# Side-chain swaps in a minibinder against a Streptomyces cupin protein

The target was a cupin domain-containing protein from Streptomyces. The site considered here combined β-strands, bearing both nonpolar and charged side chains, with neighbouring loops and a short helix near the N-terminus.

Target sequence: MTSPRNSFHRAFPRARRGSAARGCRANPRRIRLNGGGPARRPVVDELATGRCGTGAELRFRAPEVFAFRRLTVPPGGSTGWHYHDGRLLAVVAEGTLARYEADGGGPVRYAAGEALVEPSGPDTAHLGVNEGPGPLVLYVLYLGDPGDPPARRVPEPVPERVLREG

The starting design was a helical minibinder of 63 residues: MSEEERKLAMLLYLLIVEVPASDAKKILEAVGKMVKDPEYMNEVLEEIAKDPEARKKLEEVFG

Backbone model:
């Protein structure tokens, strides 16, 4: 039972319908970042884990377990290109996430108070960049095995155009 | 984990469990609003707390 007004109809600021999409497209771009060294890497704090019930009517929740994590990316840092073994829900608590997908489109930016669902699988590589002067903080509900790494790093996806240059 | 982080974890968990997958947009909108509006987050938690089964499940998971 929910007493709050149904705010589920408010969308992201982008003019999007059904952006629950295809997540991954084959047009990646290499993005150069200041400080790609260890000091620029995100800090992941695993805050909680547990087991989901077997809610048979809730299709969104295929996995039996979850992990709740906090990701902190310092100014000028990034997540590096990566994918996840399970789906996740992320919300930006502080800063702005500039998120690039392997398909090479321009970044989608998520400000504090905005949230997203990320797909799973090696064909869904993406990159999160903190272009701002302060920390970027995300909270992540990972819908998969807490023993999975927070991310599986991959080389920068290379578009066909870039491959011909190399 | 801070009290605000604990509330957020509980709400995200319940939204995933309670909201059908076809309503992912609604989940994202609710999450975004709760992050920006702690009073709204508290209101949602108070409503959930009226359900003893929901309370028990949250305690088992986040205890």
């Amino acid at each position: 039972m929910t007493s709050p007004r149904n705010s589920f109809h408010r969308a992201f600021p982008r003019a999007r319908r059904g952006s629950a999409a295809r997540g991954c497209r084959a047009n990646p771009r290499r993005i150069r970042l200041n400080g790609g060294g260890p000091a620029r890497r995100p800090v992941v704090d695993e805050l909680a884990t547990g087991r989901c019930g077997t809610g048979a009517e809730l299709r969104f929740r295929a996995p039996e377990v979850f992990a709740f994590r906090r990701l902190t990316v310092p100014p000028g840092g990034s997540t590096g290109w990566h994918y996840h073994d399970g789906r996740l829900l992320a919300v930006v608590a502080e800063g702005t996430l500039a998120r690039y997908e392997a398909d090479g489109g321009g970044p989608v930016r998520y400000a504090a108070g905005e949230a997203l669902v990320e797909p799973s699988g090696p064909d869904t590589a993406h990159l999160g960049v903190n272009e701002g002067p302060g920390p970027l903080v995300l909270y992540v509900l990972y819908l998969g095995d807490p023993g999975d790494p927070p991310a599986r790093r991959v080389p920068e996806p290379v578009p066909e155009r870039v491959l011909r240059e190399g | 984990m801070s009290e605000e982080e604990r509330k957020l974890a509980m709400l995200l968990y319940l939204l995933i469990v309670e909201v059908p997958a076809s309503d992912a947009k609604k989940i994202l909108e609710a999450v975004g609003k709760m992050v920006k509006d702690p009073e709204y987050m508290n209101e949602v938690l108070e409503e959930i707390a009226k359900d003893p089964e929901a309370r028990k499940k949250l305690e088992e998971v986040f205890g």

All structures and binding outcomes described here came from computation, and none was measured by experiment. Each mutant was made from the best design so far, called the template, and compared with it. Swaps always refer to binder residues.

## 1. E5K and E18Q

Together, E5K and E18Q were predicted to weaken binding. Both removed negative charge from the binder's first helix, but neither the starting design nor this mutant could be placed reliably on the target, so contacts offered no explanation.

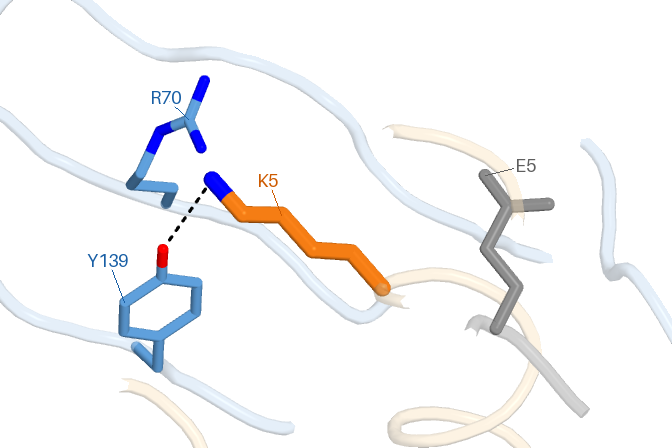
The E5K swap beside target R70 and Y139, with the old binder laid onto the new pose, the old side chain gray, the new one orange and target residues blue. These views use one predicted model apiece and draw its polar contacts as dashes; the discussion ignores those that don't recur across predictions.

## 2. Y13R and E29T

Predicted affinity decreased with Y13R and E29T. The first helix exchanged an aromatic ring for a positive charge, and the second lost an acid. The pose remained uncertain, and the two effects could not be separated.

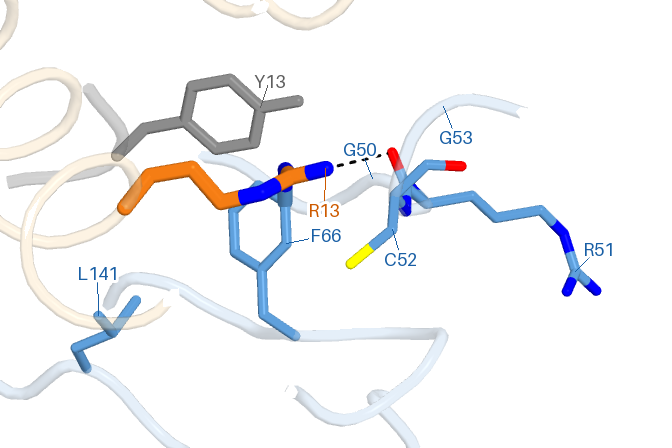
The Y13R swap with target R51, C52, F66 and L141.

## 3. E29K

The swap E29K left predicted affinity about the same, and the template was kept. The lysine made no consistent contact with the target, which may explain why reversing the charge mattered little.

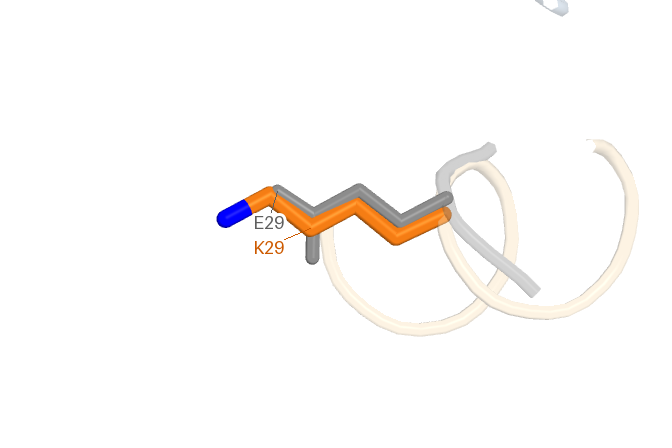
The E29K swap, with the old binder laid onto the new pose and no target residue near enough to draw.

## 4. A9S

On its own, A9S was predicted to weaken binding. Serine is more polar than alanine and less favorable in a helix. Either property could have mattered, though there was no dependable pose to confirm it.

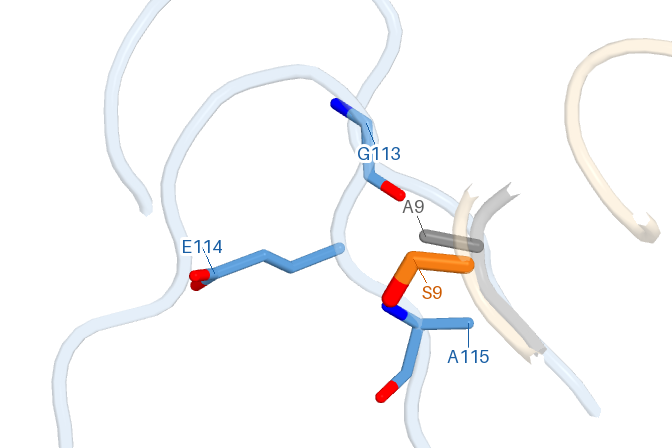
The A9S swap with target G113, E114 and A115, the old binder overlaid on the new pose.

## 5. E5Q and E18N

Combining E5Q with E18N lowered predicted affinity. The glutamates changed in mutant 1 now both became neutral amides, and the pose was again unresolved. The two results hinted that at least one of these acids was useful.

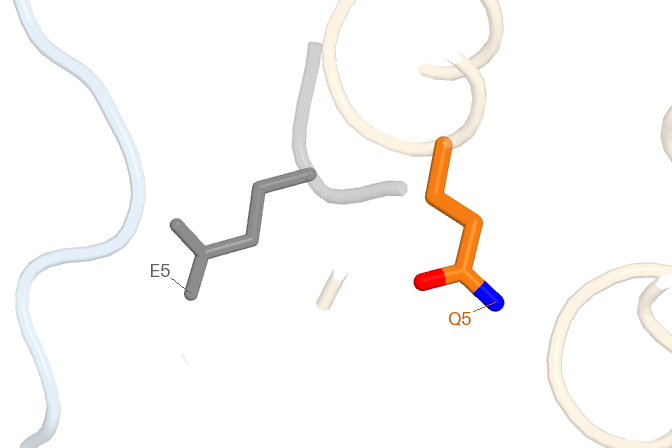
The E5Q swap, with the old binder overlaid on the new pose and no target residue within drawing range.

## 6. E5R and L12F

The pair E5R and L12F was predicted to weaken binding. It reversed a charge and enlarged a hydrophobic side chain on the first helix, but no trustworthy contacts emerged to show which was responsible.

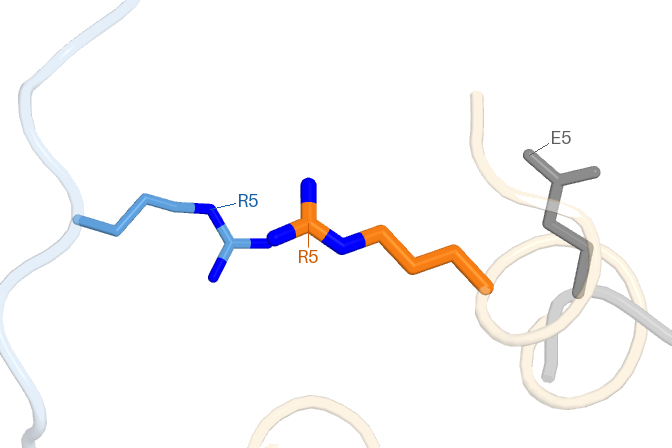
The E5R swap near target R5, with the old binder superposed on the new pose.

## 7. L12R

Predicted affinity also decreased with L12R. The binder's placement was still unsettled, but a plausible inference was that position 12 suited leucine better than a long, charged side chain.

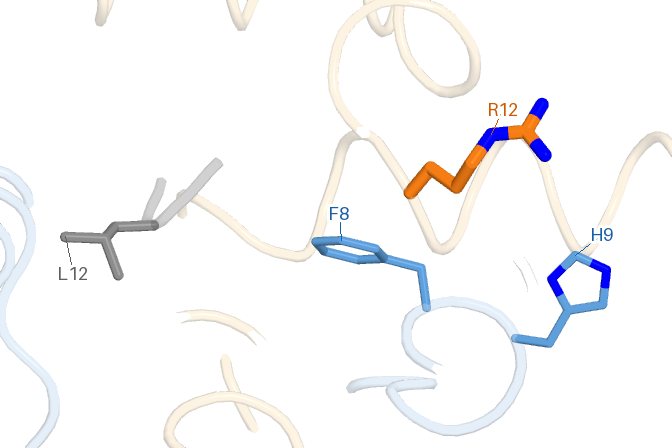
The L12R swap with target F8 and H9, the old binder laid onto the new pose.

## 8. V17Q and A21M

With V17Q and A21M, predicted affinity was essentially unchanged. On the binder's second helix, M21 lay against target F60, R87 and L143, while Q17 only grazed target E57 and L58. These contacts brought no net advantage, and neither swap was kept.

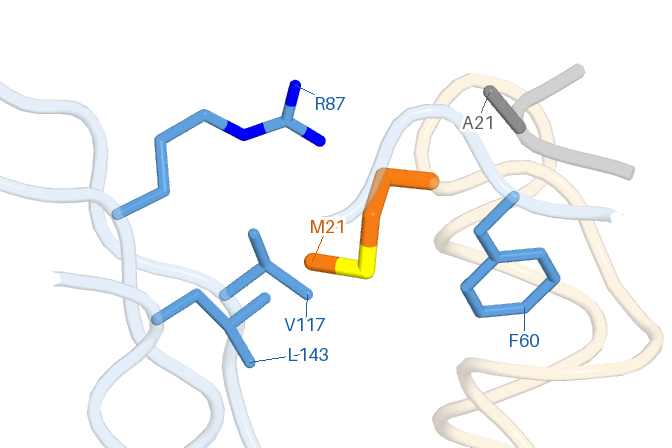
The A21M swap among target F60, R87, V117 and L143, with the old binder overlaid on the new pose.

## 9. E5L and K25Y

The mutant carrying E5L and K25Y was predicted to bind more weakly. Each swap replaced a charge with a more hydrophobic group, yet no reliable pose appeared and the cause stayed unclear. The starting design remained the template.

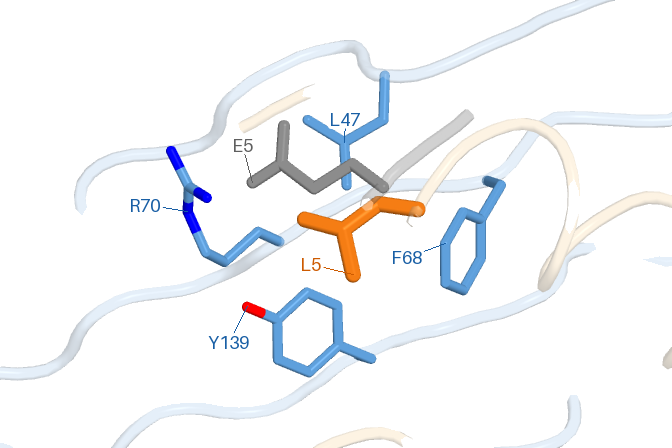
The E5L swap with target L47, F68, R70 and Y139.

## 10. K36L

The single swap K36L was predicted to strengthen binding. The binder now took a defined position, with L36 on its second helix resting against target A112 and G113. These small loop residues offer no countercharge to lysine, so leucine probably suited them better. This mutant became the template.

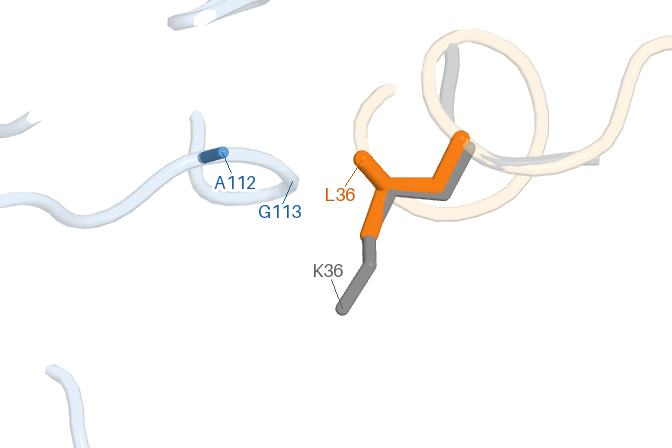
The K36L swap with target A112 and G113, the old binder superposed on the new pose.

## 11. F62W

F62W made no appreciable difference to predicted affinity and was not kept. On the binder's fourth helix, F62 had contacted target F66. Tryptophan preserved that contact and also reached target A48 as the pose shifted, suggesting room for a larger ring but little benefit from one.

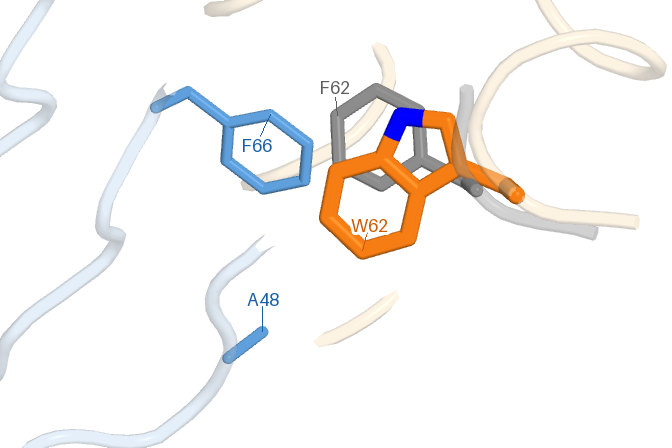
The F62W swap beside target A48 and F66.

## 12. E29S and V61W

Introducing E29S and V61W decreased predicted affinity. Binder E29 had lacked a steady partner, whereas V61 had touched target F66, and the mutant could no longer be positioned with confidence. Crowding by tryptophan was a plausible cause, although that swap was not tested alone.

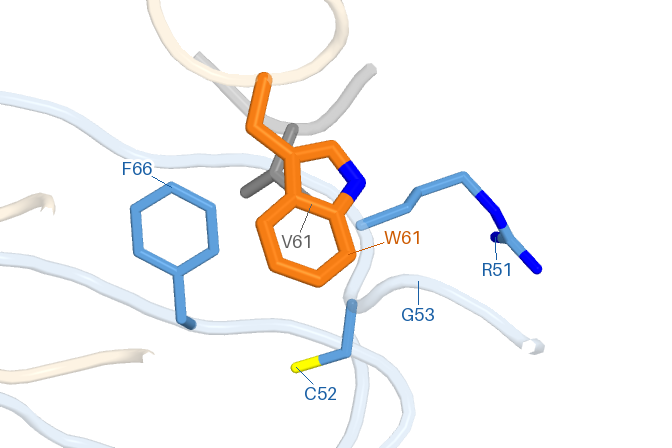
The V61W swap with target R51, C52, G53 and F66, the mutant laid onto the template's pose.

## 13. V17T and A21E

Predicted affinity increased with V17T and A21E. Binder A21 had made no lasting contact, but in the shifted pose E21 lay against target F60 and formed a salt bridge with target R87. Position 17 stayed peripheral, trading faint contact with target A56 and L58 for faint contact with R59. The charge pair offered a reasonable explanation, but its share could not be isolated. Both swaps entered the template.

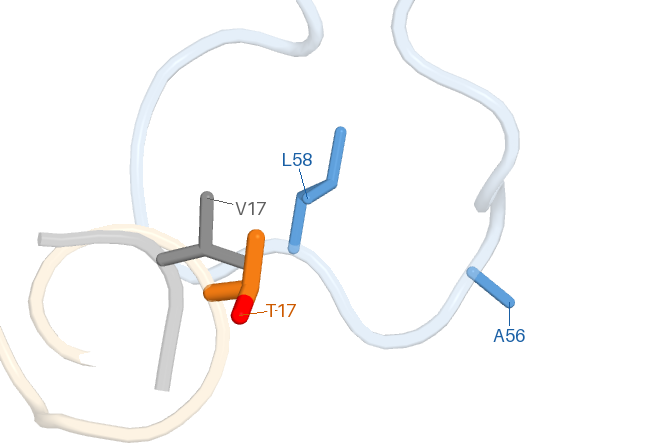
The V17T swap near target A56 and L58.

## 14. L8R and F62A

L8R and F62A together were predicted to weaken binding greatly. Binder L8 had sat against target F68 and Y139, and binder F62 against target F66, whereas the mutant had no well-defined pose. Putting a charge into one aromatic contact and stripping a ring from another could each have been costly.

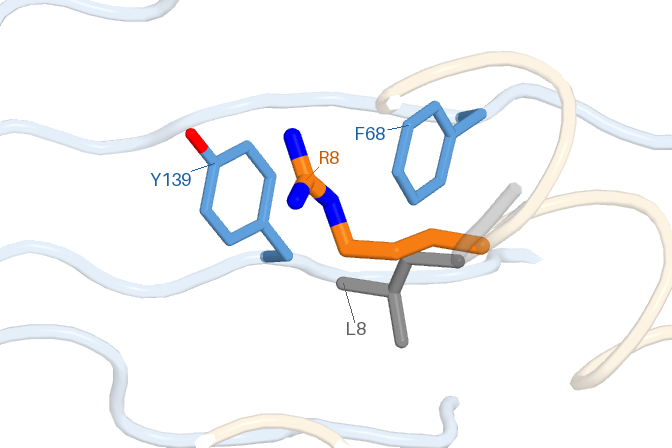
The L8R swap with target F68 and Y139, the mutant overlaid on the template's pose.

## 15. E5I

With E5I alone, predicted affinity decreased sharply. Binder E5 had formed a salt bridge with target R70 and a hydrogen bond to target Y139, while lying against that tyrosine and target L47. Isoleucine can make neither polar interaction, which probably explained why the pose became uncertain. The earlier mutants with lysine, glutamine, arginine or leucine here agreed with this reading, although each carried a second swap.

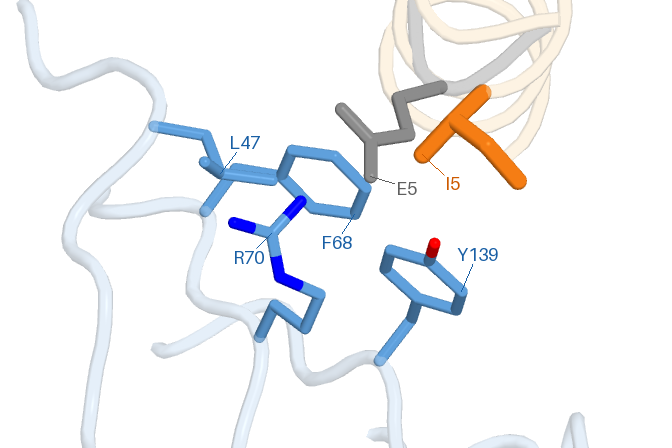
The E5I swap with target L47, F68, R70 and Y139, the mutant superposed on the template's pose.

## 16. L15V and I16A

With L15V and I16A, predicted affinity increased sharply. Binder L15 had only brushed target F60 and L89, whereas V15 settled against L89. Binder I16 had contacted target F60, L89, L141 and L143, of which A16 kept only L143.

The pose shifted and contacts appeared elsewhere: binder Y13 hydrogen-bonded to the backbone of target C52, binder E18 met target P4, and binder P20 met target H9. Smaller side chains may have let the first helix seat more favorably, though neither swap could be credited alone. Both were carried forward.

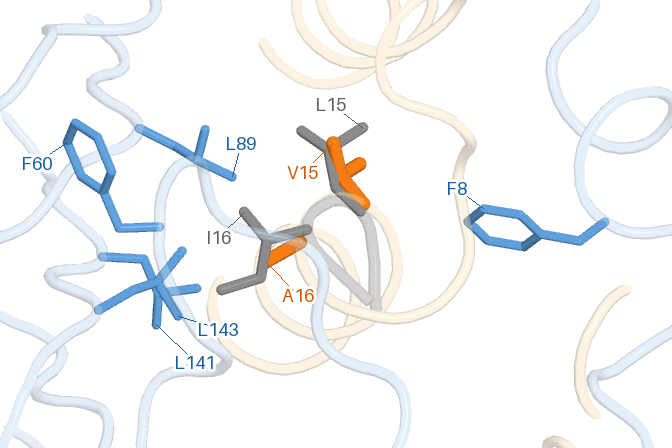
The I16A and L15V swaps among target F8, F60, L89, L141 and L143.

## 17. A9S and Y40L

Pairing A9S with Y40L was predicted to weaken binding. Serine kept the alanine's contact with target F68, but leucine on the third helix lost the tyrosine's contact with target R16. As the pose moved, the hydrogen bond from binder Y13 switched from the backbone of target C52 to that of G53, and the E18 and P20 contacts with target P4 and H9 disappeared. Aromatic rings pair well with arginine, so losing Y40 may have mattered, but A9S had already been unfavorable alone.

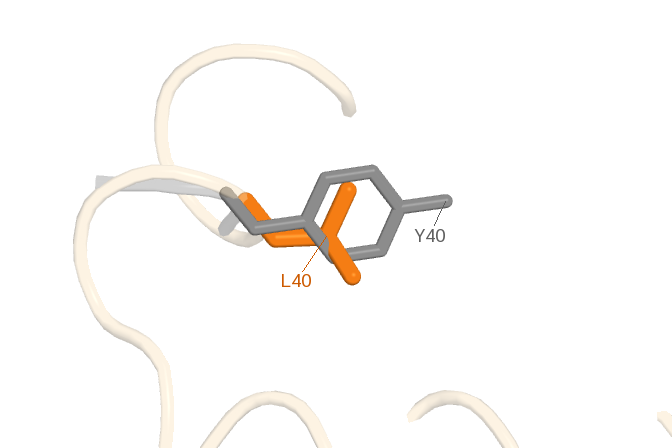
The Y40L swap, with the old binder laid onto the new pose and no target residue close enough to show.

## 18. L28S

L28S caused a large decrease in predicted affinity. From the binder's second helix, L28 had nestled among target L89, A115, L116 and V117, whereas serine merely skimmed L89 and A115. A small polar side chain presumably left this hydrophobic patch poorly covered.

The pose also changed. Binder Y13 moved its hydrogen bond from target C52 to G53 and reached target L143, binder A30 gained contact with target F12 as binder L11 lost it, and binder E18 left target P4.

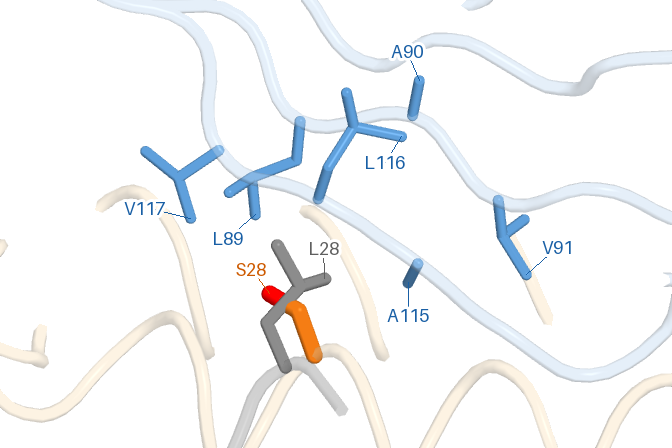
The L28S swap with target L89, V91, A115, L116 and V117.

## The final design and what the predictions favored

Mutant 16 was the best design overall. It carried L15V, I16A, V17T, A21E and K36L, had a confidently modelled interface, and was predicted to bind far more strongly than the starting design.

Final sequence: MSEEERKLAMLLYLVATEVPESDAKKILEAVGKMVLDPEYMNEVLEEIAKDPEARKKLEEVFG

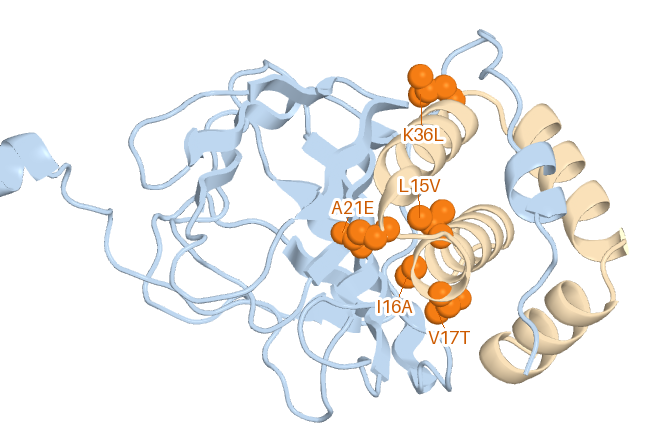
The whole final complex, with the target pale blue, the binder pale orange and side chains that differ from the start as orange spheres.

The predictions favored a broad nonpolar face against the target's strands. Binder L28 covered the patch around target L89 and V117, binder L8, A9 and L12 met target F68, and binder Y13, V61 and F62 gathered around target F66. Binder L11, L14, I27, V31 and I48 engaged target F8 or F12, although these positions were never varied.

Acidic side chains were favored opposite target arginines, most clearly E5 facing R70 and, less certainly, E21 facing R87. Leucine was preferred to lysine at binder position 36, and the smaller valine and alanine were favored as a pair at 15 and 16.

The predictions argued against replacing E5, putting serine at 9 or 28, or putting arginine at 12. Paired swaps also cast doubt on arginine at 8 or 13, tryptophan at 61 and losing the ring at 40 or 62. Overall, they favored keeping the charge pairs and covering the target's hydrophobic patches with side chains sized to fit.